# Mutating a minibinder against a universal stress protein

The target is the universal stress protein of Saccharospirillum salsuginis.

Target sequence: MGLMYTKILVPLDLNEGSFADKAVVAARDLAQQFNAELFLLTVVPGFEMPLVATYFPEQAHQAMMTDAREAVEAEAETVLKGSGVTYHCLVKEGKPVEAIQTEARRLGVDLVVMASHKRRRLERVALGAVTNKVVAQSDVPVLVIKP

Starting binder, the first baseline: SDYAKERVVVKIHAKGKSINELIDEARSFIAALKRAGDEDVLRVDLDVDGDTVTITIYLRKDSGELADAIAYLLQFLFKDYEIVSAEIIYDDDD

Folding the sequences together gives this model.
């Protein structure tokens, strides 16, 4: 039974600039070590949300998807260009936990690397709701990058 | 209990643009959020301080991924202004 990783999924929260970089950097370092492929994934709110369906007609939602793709590609270029790591940028729409799990299974990933950070006024480190659910529901190891 | 377990707080600075247009856009989003009728949305506050608007959305426990979605949508909608901060604040677990 090996501990080698071959395909690593990196769900990204694009709202967390330099903190998101820490998860990609950790994944990059692991991918270099194991010659693994990286799959950088961002999930955009989908039409199953009434707010999205009401406030974002199809053309505006496509603009949101395009912006998300540009953002994930820029993040990848910032951290991964010149690293020698094979990577892929993915944009999906829908609920984050469901999309992460679906893509992890579809791609056959063997590790998920994602960030979590302090979100409390009491200055305690806590996992966000998406991170908590991914950890609880994942069929593969999850590496959580904390501040 | 059904009291708020999460809140989304987004602060937006007008960045030399019209504060009144920013307020109108924030009110439009809030109206749409209320019209969407999600029962996990308990309360929405709009605060204006000079050229800064703060939108606070109070969410029921088990709202989970809704907070992330709202934070994402607000940042996309107001990307042409300055997003001062966008935070999801969790109360302590029981």
């Amino acid at each position: 039974m090996g501990l080698m990783y071959t395909k690593i999924l990196v769900p990204l929260d694009l709202n967390e600039g330099s903190f998101a970089d820490k998860a990609v950097v950790a994944a990059r370092d692991l991918a270099q070590q194991f010659n693994a492929e990286l799959f950088l994934l961002t999930v955009v709110p989908g039409f199953e949300m009434p707010l999205v369906a009401t406030y974002f007609p199809e053309q505006a939602h496509q603009a949101m998807m395009t912006d998300a793709r540009e953002a994930v590609e820029a993040e990848a270029e910032t951290v991964l260009k010149g690293s020698g790591v094979t990577y892929h940028c993915l944009v999906k729409e829908g609920k984050p936990v469901e999309a992460i799990q679906t893509e992890a299974r579809r791609l056959g990933v063997d590790l998920v690397v994602m960030a979590s950070h302090k979100r409390r006024r009491l200055e305690r480190v806590a996992l966000g709701a998406v991170t908590n659910k991914v950890v609880a529901q994942s069929d593969v190891p999850v590496l959580v990058i904390k501040p | 209990s059904d009291y708020a377990k999460e809140r989304v707080v987004v602060k937006i600075h007008a960045k030399g643009k019209s504060i009144n247009e920013l307020i109108d856009e924030a009110r439009s989003f809030i109206a749409a959020l209320k019209r969407a009728g999600d029962e996990d949305v308990l309360r929405v506050d709009l605060d204006v301080d000079g050229d800064t608007v703060t939108i606070t959305i109070y969410l029921r426990k088990d709202s989970g991924e809704l907070a992330d979605a709202i934070a994402y949508l607000l940042q996309f909608l107001f990307k042409d202004y300055e997003i001062v901060s966008a935070e999801i604040i969790y109360d302590d677990d029981d």

All structures and binding effects described here are computed, and none is measured.

## The second helix and its surroundings

Gly64Ser/Glu65Lys/Asp92Ser on the binder sends predicted binding far below the baseline. The candidate cannot be placed reliably on the target. In the baseline, Glu65 lies against target Pro96, Val97 and Val130, while Asp92 forms salt bridges with target Arg120 and Arg124. Giving up both acids may suit this basic region poorly.

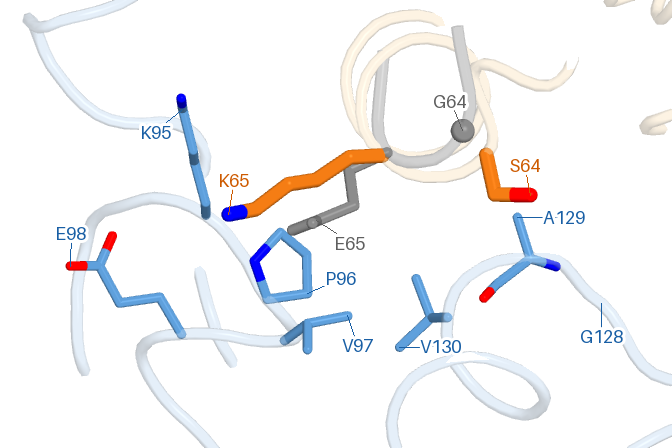
Glu65Lys and Gly64Ser overlaid on the baseline pose near target Pro96, Val97 and Val130, with old side chains gray, new ones orange and target residues blue. Each close-up shows one of several predicted models, with close polar atoms joined by dashes; a bond that most other predictions lack is treated as absent in the text.

If Leu33Phe/Phe76Leu/Ile88Thr is introduced, the predicted verdict is severe impairment. No dependable complex emerges. The original Phe76 rests against target Phe56, Ala63, Met64 and Asp67, a surface that leucine may be too small to cover, although the other mutations could share the blame.

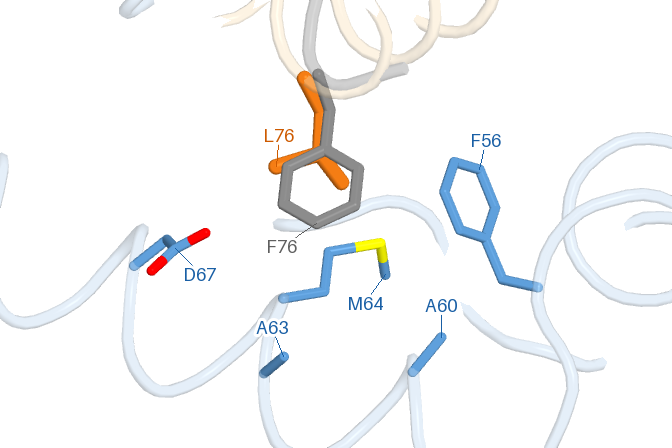
Phe76Leu beside target Phe56, Ala63, Met64 and Asp67.

Next comes Leu33Phe/Arg35Leu/Gln75Glu, which hurts computed binding. Phe33 still meets target Leu51, and Glu75 keeps the hydrogen bond to target Asn15. Elsewhere, binder Phe29 loses target Leu51 and binder Leu73 loses target Pro45, suggesting a looser fit overall.

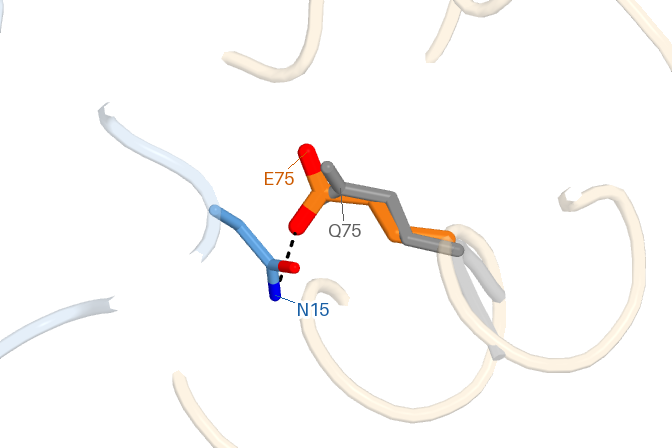
Gln75Glu beside target Asn15.

Probably, Ser28Tyr/Gly64Phe/Leu73Asn leaves the binder holding the target far less tightly. Its placement becomes uncertain. Leu73 normally nestles among target Pro45, Leu51, Val52, Phe56 and Met64, nonpolar neighbors that offer little to asparagine's amide. Ser28's hydrogen bond to target Tyr55 is also at risk.

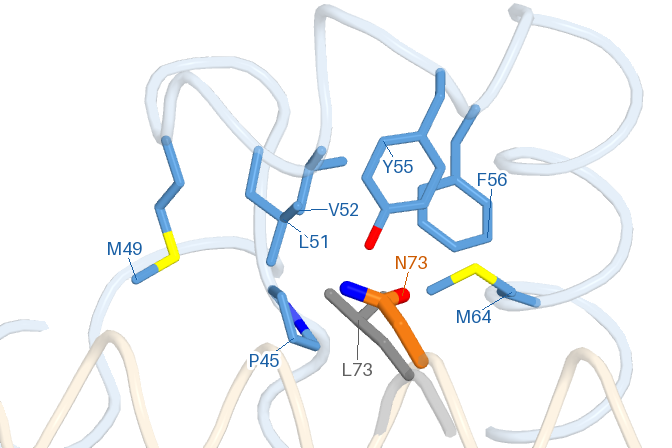
Leu73Asn among target Pro45, Leu51, Val52, Phe56 and Met64.

Think of Glu6Val/Phe29Tyr/Glu65Asp as a downgrade to predicted binding. Position 6 stays off the interface, and Tyr29 keeps target Leu51 and Tyr55. Aspartate preserves the charge at 65 but is shorter, retaining target Pro96 while losing Val97 and Val130. Binder Ala36 also loses target Pro50 and Leu51, so the cause may be shared.

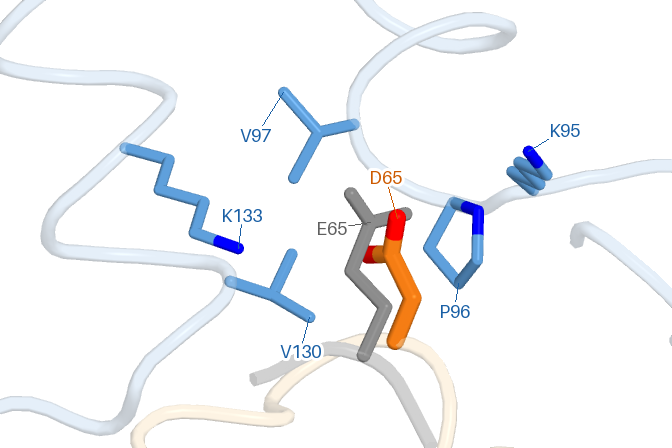
Glu65Asp near target Pro96, Val97 and Val130.

If Phe29Leu/Leu73Val/Leu77Met is made, binding is likely to be poorer. Met77 preserves contact with target Tyr55 and Phe56, but Leu29 no longer reaches target Leu51, and Val73 gives up target Pro45, Val52 and Met64. Staying hydrophobic seems insufficient when the side chains shrink.

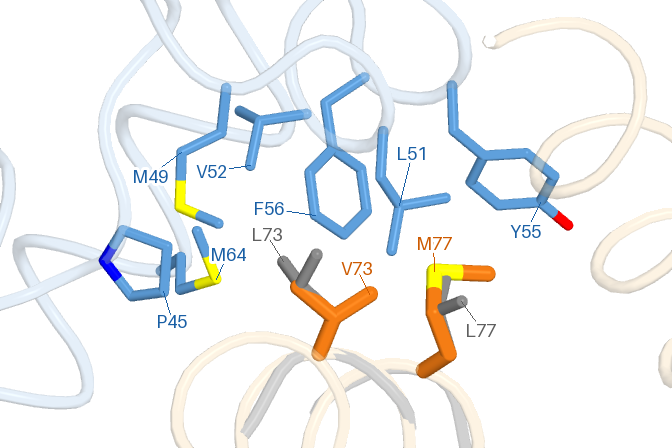
Leu73Val and Leu77Met near target Leu51, Tyr55 and Phe56.

With Ala69Gly/Lys79Leu/Asp93Asn, predicted binding falls steeply. No trustworthy arrangement is found. Glycine removes the methyl group that touches target Pro45 and Met49 and may loosen the helix, while leucine cannot replace Lys79's salt bridge to target Asp67.

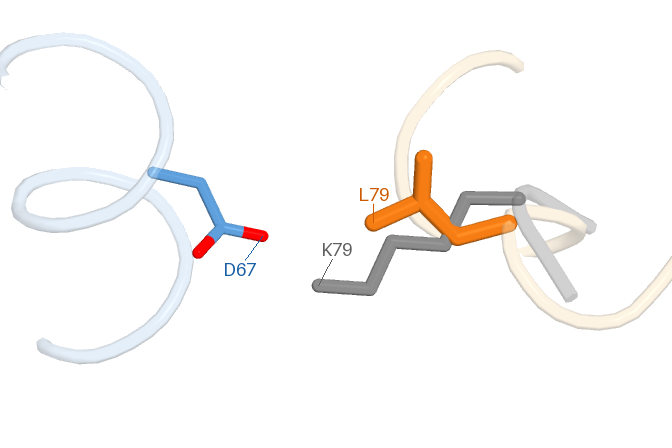
Lys79Leu overlaid on the baseline pose beside target Asp67.

Introduce Arg7Tyr/Tyr72Ile/Tyr90Thr, and the computed verdict is essentially no change. Position 7 remains away from the target. Ile72 keeps target Pro45 and trades Val44 and Met64 for Leu14 and a hydrogen bond from its own backbone to target Asn15. Thr90 loses Tyr90's hydrogen bonds to target Arg120 and Ala129, which appear dispensable or compensated. The baseline stays.

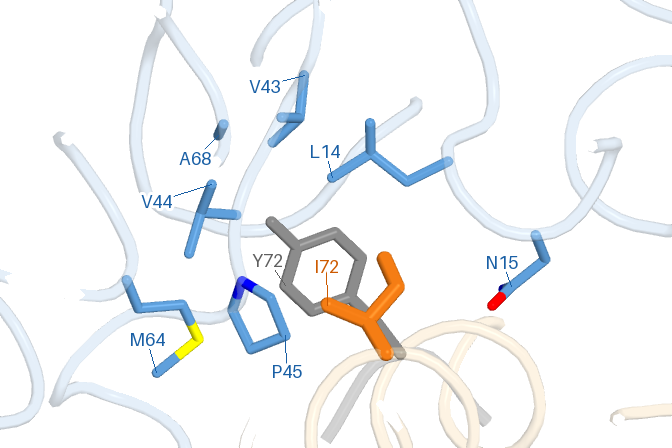
Tyr72Ile near target Leu14, Asn15, Val44, Pro45 and Met64.

Glu25Ala/Leu73Asp/Tyr90Leu, when evaluated, greatly hurts predicted binding. The complex is too uncertain to read. Glu25 only grazes target Tyr55, and Tyr90 has already proved replaceable, so suspicion falls on Asp73: burying a charge in the target's nonpolar patch is costly.

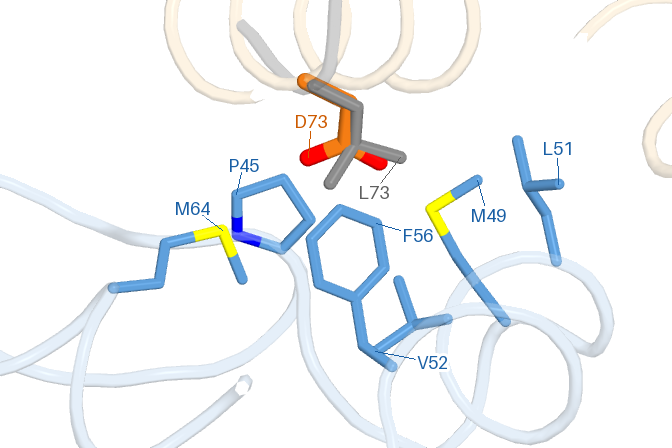
Leu73Asp overlaid on the baseline pose among target Pro45, Val52, Phe56 and Met64.

Arg35Ser/Glu65Lys/Phe76His probably leaves the binder attached much less tightly. Again, no credible pose results. Lys65 reverses a charge near target Lys95 and Lys133, and His76 puts a smaller, polar ring where phenylalanine meets target Phe56 and Met64. Either could be responsible.

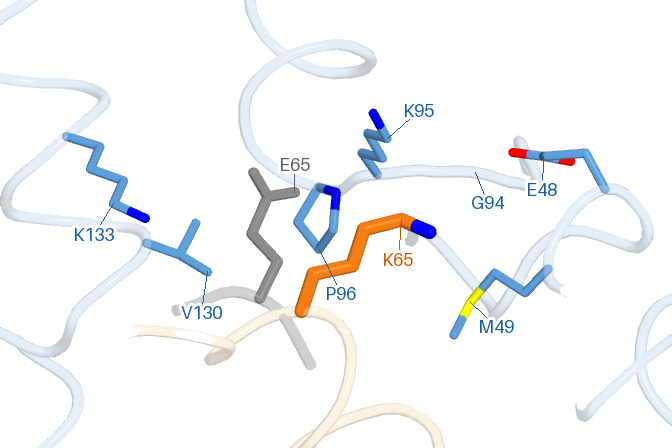
Glu65Lys near target Lys95, Pro96, Val130 and Lys133.

## The helices facing target Pro45 to Phe56

Consider Ala32Leu/Leu33Ile/Leu66Ile a downgrade to modelled binding. Leu32 and Ile33 still touch target Tyr55 and Leu51, respectively, while position 66 loses a faint contact with target Met49. Binder Phe29 and Ala36 both lose target Leu51, perhaps because the added bulk holds the first helix away.

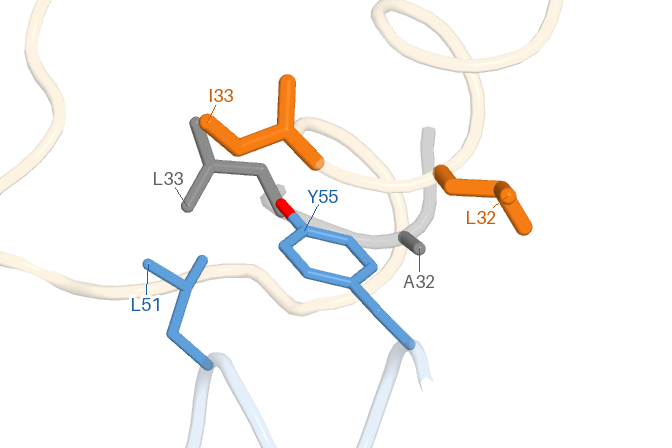
Ala32Leu and Leu33Ile beside target Leu51 and Tyr55.

With Gly64Tyr/Glu65Phe/Leu73Ser in place, binding is likely to be much poorer. The binder finds no convincing position. Small, polar serine would leave Leu73's hydrophobic niche unfilled, and the new rings may crowd the surface around target Val97 and Ala129.

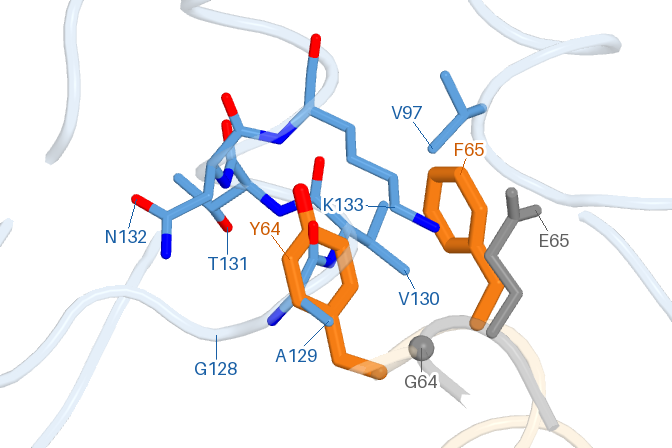
Glu65Phe and Gly64Tyr overlaid on the baseline pose near target Val97, Ala129 and Val130.

Leu33Val/Ala69Phe/Lys79His takes predicted binding below the baseline. Val33 keeps target Leu51, and Phe69 extends beyond target Pro45 and Met49 to Gly94, Lys95 and Pro96. However, His79 drops the salt bridge to target Asp67, and binder Phe76 loses target Ala63. These losses could mask any benefit from the ring.

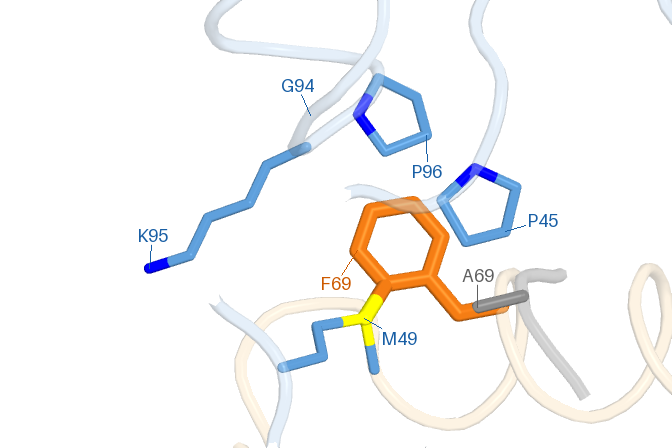
Ala69Phe among target Pro45, Met49, Gly94, Lys95 and Pro96.

If Ile70Tyr/Ala71Arg/Leu77Asn is introduced, the predicted verdict is a large improvement. Ile70 had no lasting target contact, whereas Tyr70 lies against target Met49 and Leu51. Ala71 only brushed target Asn15, whereas the long, positive Arg71 forms salt bridges with target Asp13 and Glu16. Asn77 keeps target Phe56 but releases Tyr55. Recruiting underused positions plausibly explains the gain, though no mutation is tested alone. This candidate becomes the baseline.

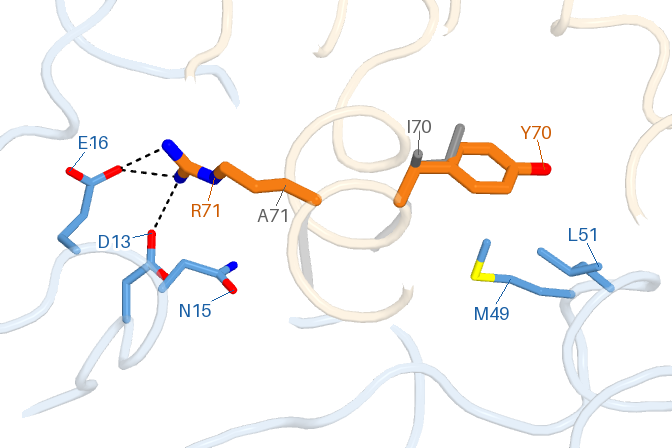
Ala71Arg and Ile70Tyr near target Asp13, Glu16, Met49 and Leu51.

## The last strand and the second helix

Evaluated against this new baseline, Asn20Asp/Tyr90Glu/Asp91Glu neither helps nor hurts predicted binding appreciably. Positions 20 and 91 stay clear of the target. Glu90 keeps tyrosine's contacts with target Arg119 and Arg121 and adds salt bridges to both. Exposed charge pairs often gain little because they compete with water. The mutations are not kept.

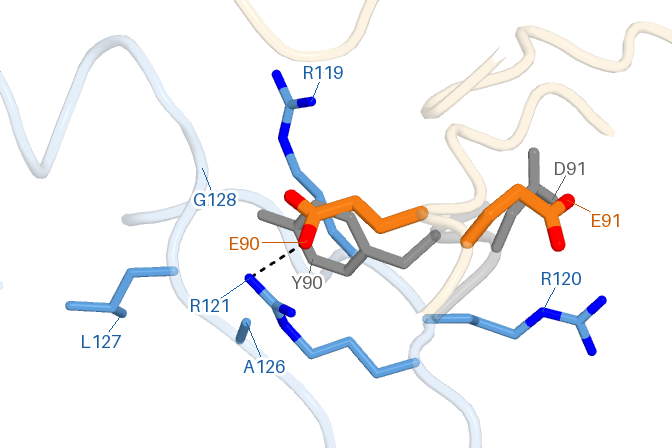
Tyr90Glu and Asp91Glu near target Arg119, Arg120 and Arg121.

In all likelihood, Leu73Met/Tyr90Gly/Asp94Ser leaves the binder gripping far less tightly. Met73 exchanges target Met64 for Leu51, Gly90 only skims target Arg120 and Arg121, and binder Ser28 loses its hydrogen bond to target Tyr55. Glycine may also destabilize the strand, but the contacts do not fully explain so large a drop.

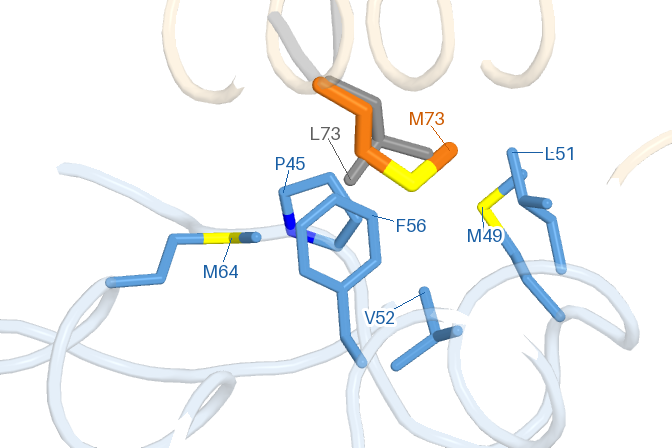
Leu73Met among target Met49, Leu51, Val52, Phe56 and Met64.

Count Leu73Tyr/Ile89Val/Tyr90Glu as a downgrade to expected binding. Tyr73 keeps leucine's neighbors and adds a hydrogen bond to the backbone of target Pro45. Yet Val89 loses target Arg120, Glu90 forms no salt bridges this time, and binder Ser28 and Phe76 lose target Tyr55 and Asp67, respectively. The larger ring may shift the binder.

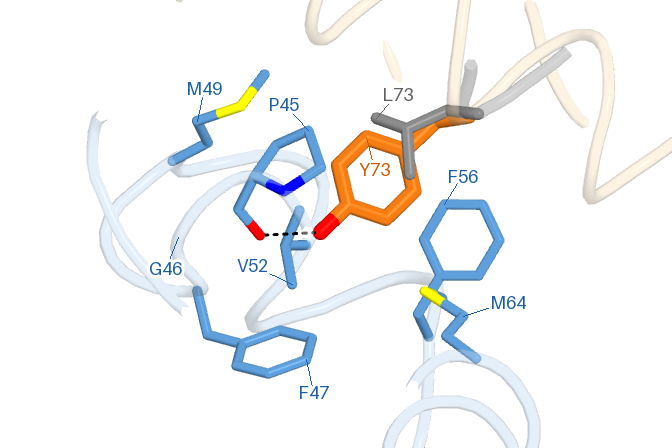
Leu73Tyr near target Pro45, Met49, Val52, Phe56 and Met64.

If Ala32Gly/Ala69Tyr/Glu87Arg is made, binding is likely to be better. Tyr69 keeps target Pro45 and Met49, reaches Val44 and Pro96, and hydrogen-bonds to the target backbone at Val43, Val44 and Gly94. Its hydroxyl offers something the earlier Phe69 lacked, which may outweigh the costs: Gly32 only grazes target Tyr55, Arg87 gives up a salt bridge to target Arg120, and binder Glu65 loses target Val97. These mutations are carried forward.

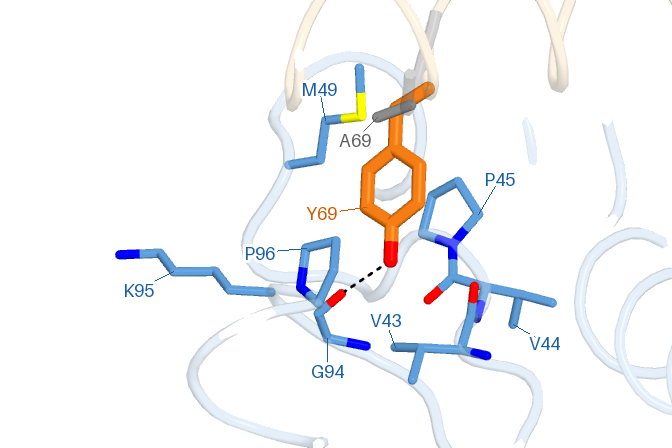
Ala69Tyr among target Val43, Val44, Pro45, Met49, Gly94 and Pro96.

## What the target asks of a binder

The best design carries Ala32Gly/Ala69Tyr/Ile70Tyr/Ala71Arg/Leu77Asn/Glu87Arg. It has a confidently modelled interface and is predicted to bind far better than the start.

Final sequence: SDYAKERVVVKIHAKGKSINELIDEARSFIAGLKRAGDEDVLRVDLDVDGDTVTITIYLRKDSGELADYYRYLLQFNFKDYEIVSARIIYDDDD

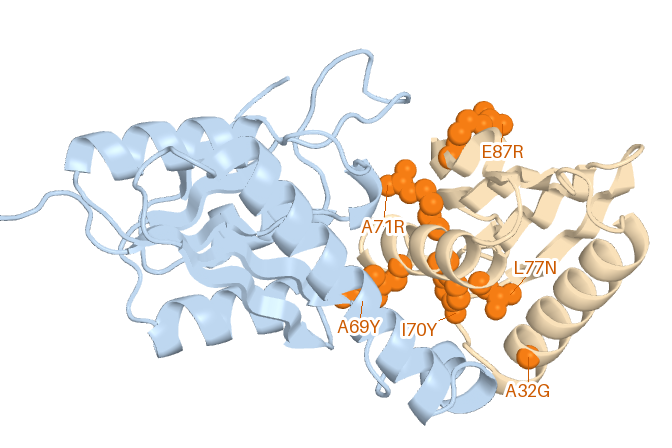
The final complex, with the target pale blue, the binder pale orange and side chains that differ from the start as orange spheres.

The predictions favor a nonpolar center, with binder Leu73 and Phe76 covering target Phe56 and Met64, and binder Phe29 and Leu33 meeting target Leu51. They also favor tyrosines at 69 and 70 around target Met49, with Tyr69 reaching the target backbone. Because mutations came in groups, each preference is an inference.

Around this center, the favored designs keep binder Ser28 hydrogen-bonded to target Tyr55, Gln75 to target Asn15, and Lys79 paired with target Asp67. Binder Glu65 ends up paired with target Lys133. Arginine at 71 may suit the nearby acidic residues, although its salt bridges are not evident in the final model. Binder positions 72, 77 and 90 look more adaptable.

The predictions argue against replacing Leu73, since polar, smaller and larger substitutes all appear only in poorer candidates. They likewise discourage shrinking Phe76, adding bulk at 32, and removing the acid at 65 or the lysine at 79.